Student: The target is a DUF7344 domain-containing protein from Halobacteria: MVGPQEADETANTVFEILSHQRRRYALECLREYENPLPLADLADEVAVREYDASLPEISAETVKRVYLSLYHTHVPKLAAAEYVRYSQDRDTVTLRVHSEQAEHLRAQLESSRPVTN

The starting nanobody, numbered sequentially like the target, is: QVQLVESGGGLVQAGGSLRLSCAASGRTDSTRSMGWFRQAQGKEREFVATINFVVDKTYYTNSVKGRFTISRDDATNTVYLQMNSLKPEDTAIYYCAAALRSRLGLFPYPSAYDYWGQGTQVTVSS

Computed backbone of the complex, before any changes:
Amino acid sequence: MVGPQEADETANTVFEILSHQRRRYALECLREYENPLPLADLADEVAVREYDASLPEISAETVKRVYLSLYHTHVPKLAAAEYVRYSQDRDTVTLRVHSEQAEHLRAQLESSRPVTN
Amino acid sequence: QVQLVESGGGLVQAGGSLRLSCAASGRTDSTRSMGWFRQAQGKEREFVATINFVVDKTYYTNSVKGRFTISRDDATNTVYLQMNSLKPEDTAIYYCAAALRSRLGLFPYPSAYDYWGQGTQVTVSS
Repeated sequence: MVGPQEADETANTVFEILSHQRRRYALECLREYENPLPLADLADEVAVREYDASLPEISAETVKRVYLSLYHTHVPKLAAAEYVRYSQDRDTVTLRVHSEQAEHLRAQLESSRPVTN
Repeated sequence: QVQLVESGGGLVQAGGSLRLSCAASGRTDSTRSMGWFRQAQGKEREFVATINFVVDKTYYTNSVKGRFTISRDDATNTVYLQMNSLKPEDTAIYYCAAALRSRLGLFPYPSAYDYWGQGTQVTVSS
């Protein structure tokens, strides 16, 4: 049966995907940098945002923990929701181009960024 | 703000072995990868091997696979290149390099690396 129950499950999935700060940062980075982006490079950029620090201030061990979290949890969730594609043999992530979800996500990420005057 | 000092170079007979060391000092905890390049007289600097600390993988140029091994001692911030079955063609200045970003698509290229050592000479006589 297609109807309110399917729409509710879809809305709950989108809410779950966007509820985690690390997933929002990952998507923001993929919008800002050329894709495909190596997952370790994505981890660097996510760590910059999470720690509000420059790369030399962030240890490789910290980035490795972010990388493992992206690899085991967040990228699989993003890929299952069709926000990204993951290449196992290249260890790269690509933002899905021209999907309606990707365009709405871009608009949400743009509106949530701090505005500097 | 990372300094790299290579050691362990020298003269060795073909078929012999050497182990190069690269001691890193300064802000070493932020380094994502370290590797080795070499430059024979009259030739371009070429990639030999690299180790990436975020993904825990090593990469080698084809001509050294099975003969050279790159490794790291986390306790001393030192990277090693164990070179076995050396050939006269391995004669070169060997440079240690370190990168602040993983740059996994660019690891064979010198432009991917932010810090460089002064080099150590390896000479393999026939």

All structures and outcomes here are computed, not measured.

What does Val55Met do in the binder's CDR2, where valine rests against target Tyr67?

Tutor: Predicted binding is weaker, so the starting sequence remains the working design. The mutant cannot be placed reliably, leaving no contacts to explain why.

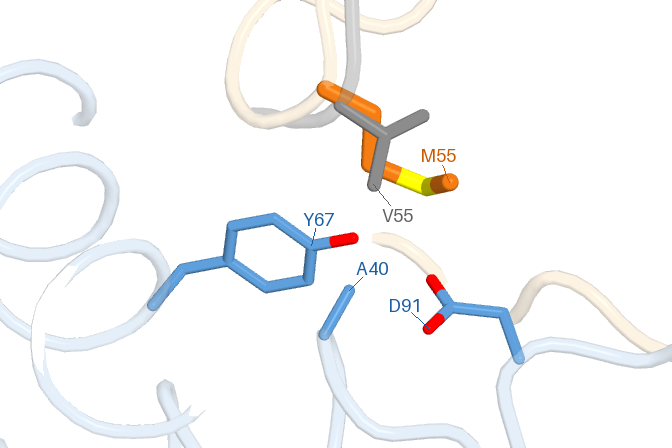
Val55Met, with the old side chain gray, the new one orange, and target Ala40, Tyr67 and Asp91 blue. Only one of the repeated predictions is pictured each time, with dashes for its possible hydrogen bonds; the discussion ignores those that don't recur across predictions.

Student: In CDR3, Ser102 lies against target Ala40. What about Ser102Trp?

Tutor: It is predicted to destabilize the complex greatly. No dependable pose emerges; the indole is probably too bulky here.

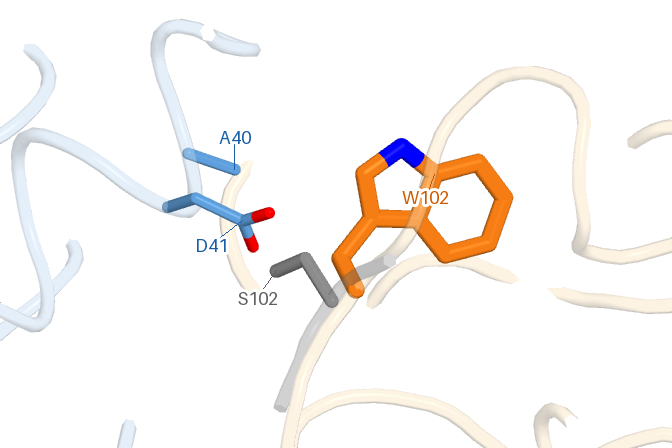
Ser102Trp beside target Ala40 and Asp41.

Student: And Leu100Glu, where the CDR3 leucine grazes target Asp44 and Pro56?

Tutor: That comes out far behind in the prediction. Its placement is uncertain, but a carboxylate near target Asp44 may be repelled.

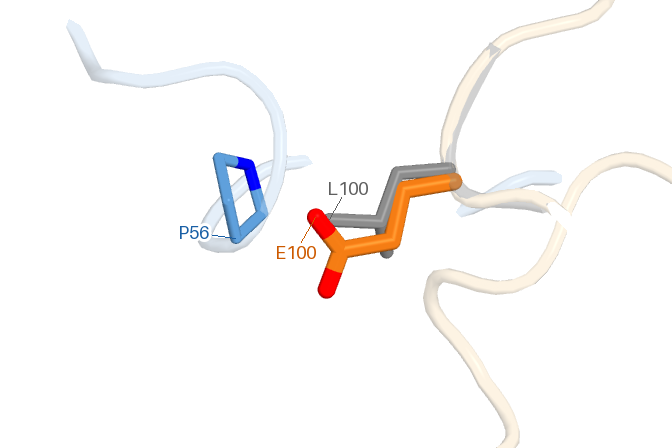
Leu100Glu beside target Pro56.

Student: Asp29 in CDR1 shares a backbone-to-backbone hydrogen bond with target Ala60. How does Asp29Glu fare?

Tutor: Predicted binding is stronger, and this becomes the working design. Glutamate keeps that bond and also leans on target Ser59, plausibly thanks to its extra methylene.

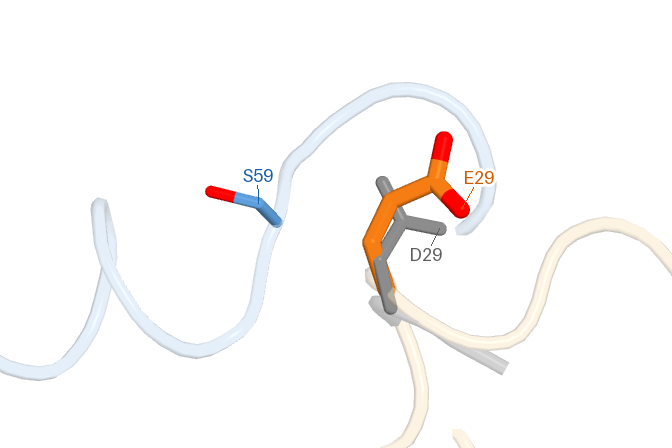
Asp29Glu beside target Ser59.

Student: Binder Ser102 now touches target Ala40 and hydrogen-bonds through its backbone to target Asp44. What about Ser102Asp?

Tutor: It is predicted to be very harmful, with no trustworthy pose. Negative charge probably suits the neighborhood of target Asp41 and Asp44 poorly.

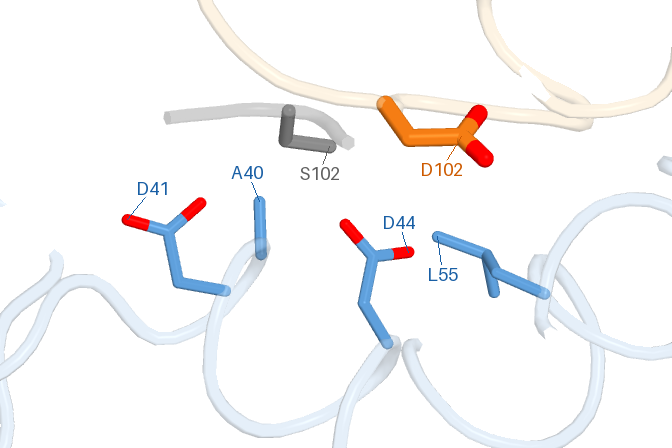
Ser102Asp with target Ala40, Asp41, Asp44 and Leu55.

Student: Val54 in CDR2 sits against target Val63 and Tyr67. What happens with Val54Ser?

Tutor: Predicted binding is much weaker. The geometry is unresolved, but small, polar serine likely gives up hydrophobic packing.

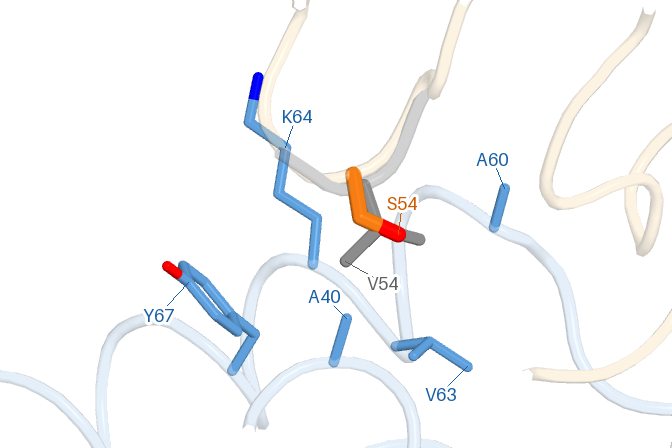
Val54Ser laid onto the earlier pose, with target Ala40, Ala60, Val63, Lys64 and Tyr67.

Student: And Thr31Glu in CDR1, where threonine only brushes target Ala60?

Tutor: The mutant comes out behind in the prediction. Glutamate makes the same glancing contact, so the contacts don't explain the loss.

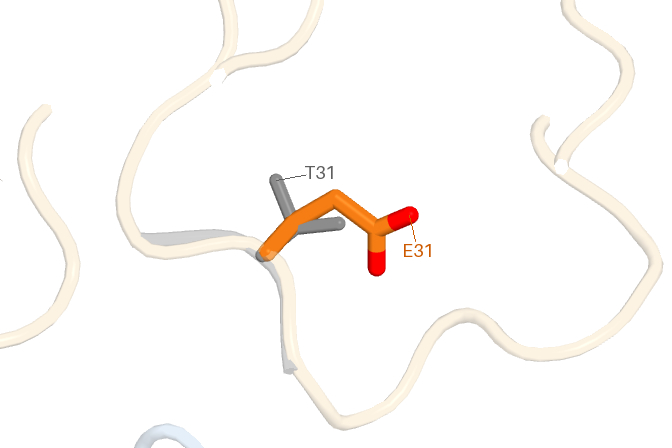
Thr31Glu, with no target residue close enough to draw.

Student: What about Val54Ile, at the binder valine that meets target Val63 and Tyr67?

Tutor: It is predicted to stabilize the complex and joins Asp29Glu in the working design. Isoleucine keeps both contacts and reaches target Ala40, Ala60 and Lys64. It retains valine's branched, nonpolar shape, and its extra carbon seems to fill the space better.

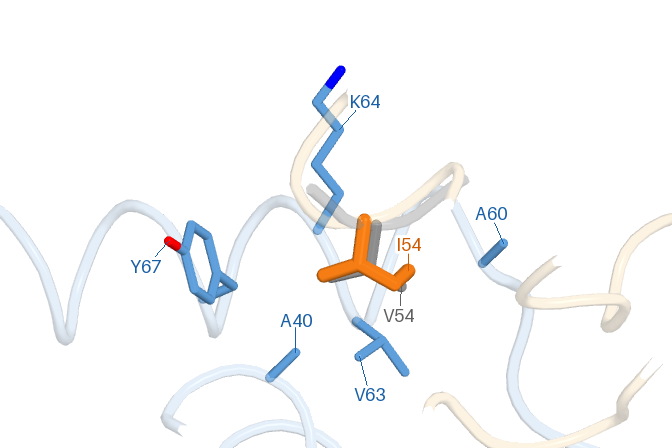
Val54Ile among target Ala40, Ala60, Val63, Lys64 and Tyr67.

Student: With binder Ile54 seated on that patch, what does Ile54Glu do?

Tutor: It is predicted to weaken binding sharply. The nanobody sits differently, and its Glu54 finds no consistent partner. Burying a charge on this largely nonpolar surface is probably costly.

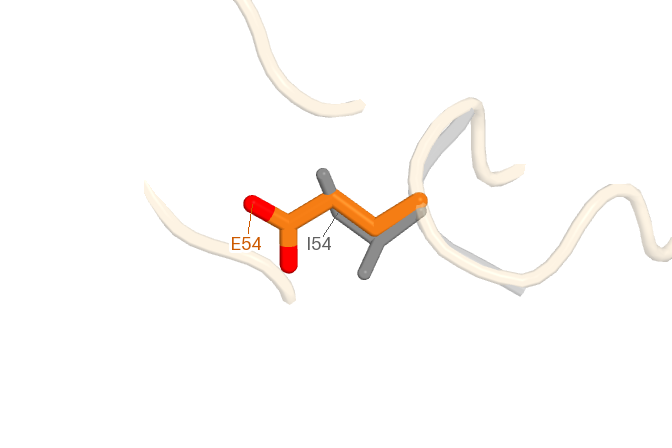
Ile54Glu, with the old binder laid onto the new pose and no target residue close enough to draw.

Student: Binder Val55 still contacts target Tyr67. How does Val55Met fare alongside the binder's Ile54?

Tutor: It falls far behind the working design in the prediction. Methionine reaches target Ala40, Val63 and Tyr67, but the pose shifts. Binder Glu29 loses its bond to target Ala60, and binder Ser30 loses both its bond and its packing with target Pro56. The longer side chain may gain local contacts at CDR1's expense.

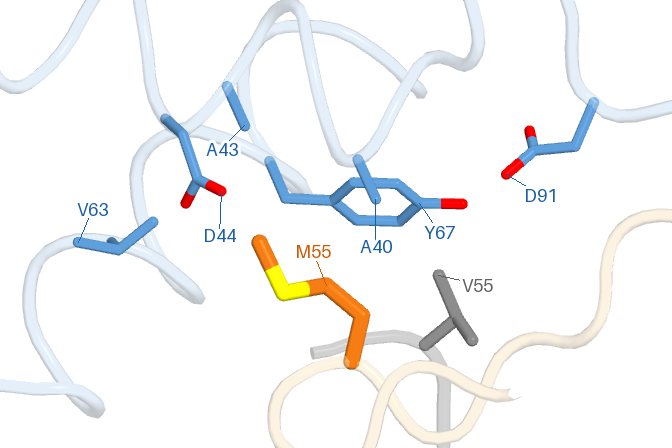
Val55Met with target Ala40, Ala43, Asp44, Val63, Tyr67 and Asp91.

Student: Ser30 in CDR1 touches target Pro56 and hydrogen-bonds to its backbone. What about Ser30Ile?

Tutor: This substitution is predicted to be harmful. Isoleucine holds no lasting contact, and the nanobody shifts, losing the packing of its Arg32 on target Val63 and its Leu100 on target Pro56. Serine's small size and hydroxyl probably help seat the loop.

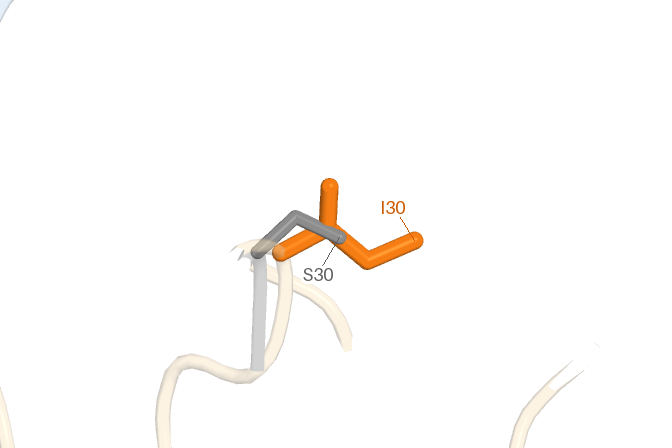
Ser30Ile, with the old binder laid onto the new pose and no target residue near enough to show.

Student: And Phe53Glu, where the CDR2 phenylalanine just skims target Lys64?

Tutor: Predicted binding is far weaker. Glutamate also just skims that lysine, forming no salt bridge, so the contacts leave this result unexplained.

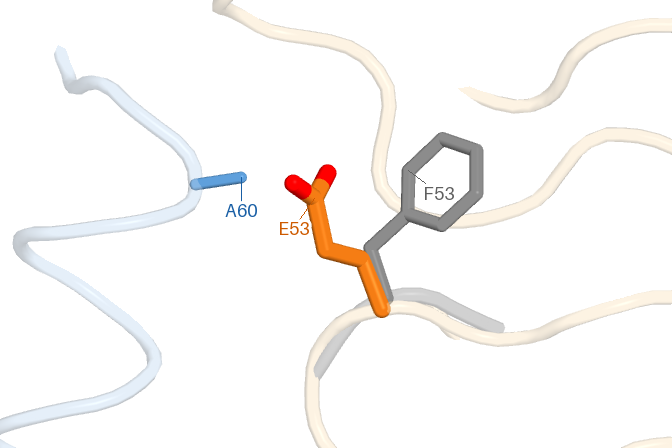
Phe53Glu with target Ala60.

Student: What does Ser102Asn do, given the binder serine's contact with target Ala40 and its backbone bond to target Asp44?

Tutor: It is predicted to strengthen binding and enters the working design. Asparagine keeps those interactions, adds hydrogen bonds to target Asp44 and the Ala40 backbone, and nestles against target Asp41 and Asp44. Binder Ser30 and Arg32 gain bonds to the target backbone at Ile58 and Leu55, respectively. However, binder Arg32 leaves target Val63, and binder Arg103 loses its backbone bond to target Asp41. A modest, neutral amide likely suits this acidic spot because it donates hydrogen bonds without aspartate's charge or tryptophan's bulk.

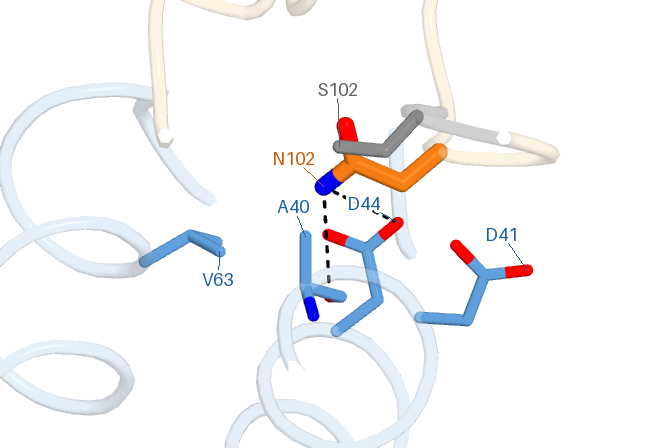
Ser102Asn with target Ala40, Asp41, Asp44 and Val63.

Student: Gly105 in CDR3 lightly contacts target Pro38. What about Gly105Arg?

Tutor: It is predicted to destabilize the complex severely. Arginine forms a salt bridge with target Glu45, but in a different pose. The earlier arrangement may need glycine's small size or flexibility.

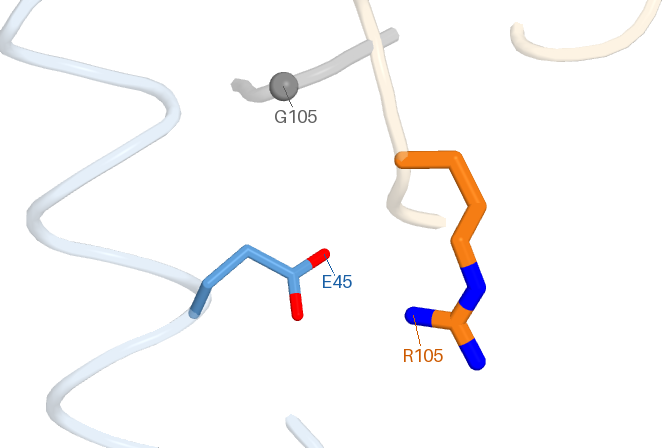
Gly105Arg with target Glu45, the old binder laid onto the new pose.

Student: Arg32 in CDR1 forms a salt bridge with target Asp44 and hydrogen-bonds to the target backbone at Leu55 and Ile58. How does Arg32Ile fare?

Tutor: The prediction puts it far behind. No reliable pose results, presumably because isoleucine supplies neither the positive charge nor the side-chain hydrogen-bond donors.

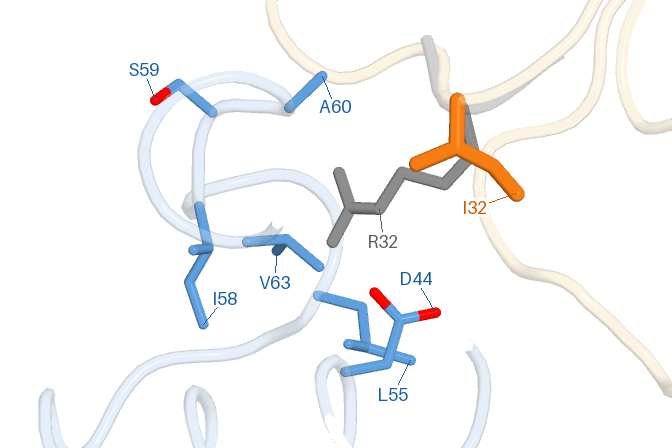
Arg32Ile laid onto the earlier pose, with target Asp44, Leu55, Ile58, Ser59, Ala60 and Val63.

Student: Which design is best overall?

Tutor: The one carrying Asp29Glu, Val54Ile and Ser102Asn. Its predicted binding is much stronger than the starting nanobody's, and its interface is modelled with confidence: QVQLVESGGGLVQAGGSLRLSCAASGRTESTRSMGWFRQAQGKEREFVATINFIVDKTYYTNSVKGRFTISRDDATNTVYLQMNSLKPEDTAIYYCAAALRNRLGLFPYPSAYDYWGQGTQVTVSS

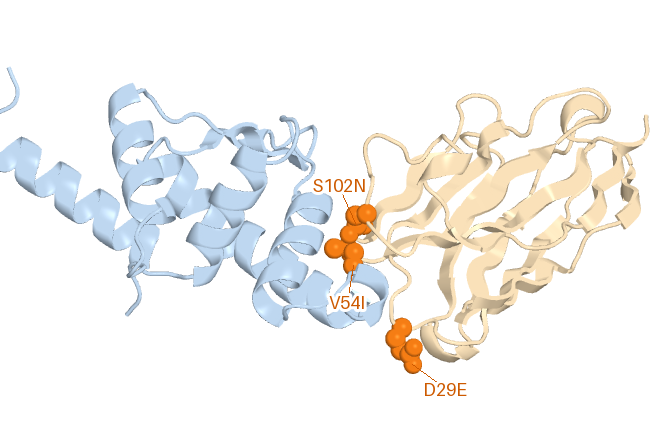
The final complex, with the target pale blue, the binder pale orange, and the side chains from Asp29Glu, Val54Ile and Ser102Asn as orange spheres.

Student: What does this target want from a binder?

Tutor: The predictions favor hydrogen-bond donors facing target Asp44, namely arginine at binder position 32 and asparagine at 102. Around target Val63 and Tyr67 they favor branched hydrophobic residues, the binder's Ile54 and Val55, while binder Asp56 pairs with target Lys64. In CDR1, Glu29 and a small, polar Ser30 hold the target backbone between Pro56 and Ala60. In CDR3, Leu100, Arg101 and Leu104 cover target Pro56, Leu55 and Pro38, respectively.

On the binder, the predictions disfavor acidic substitutions at 31, 53, 54, 100 and 102, serine at 54, isoleucine at 30 or 32, and the added bulk of methionine at 55, tryptophan at 102 or arginine at 105. They reward modest extensions that add contacts while leaving the nanobody in place.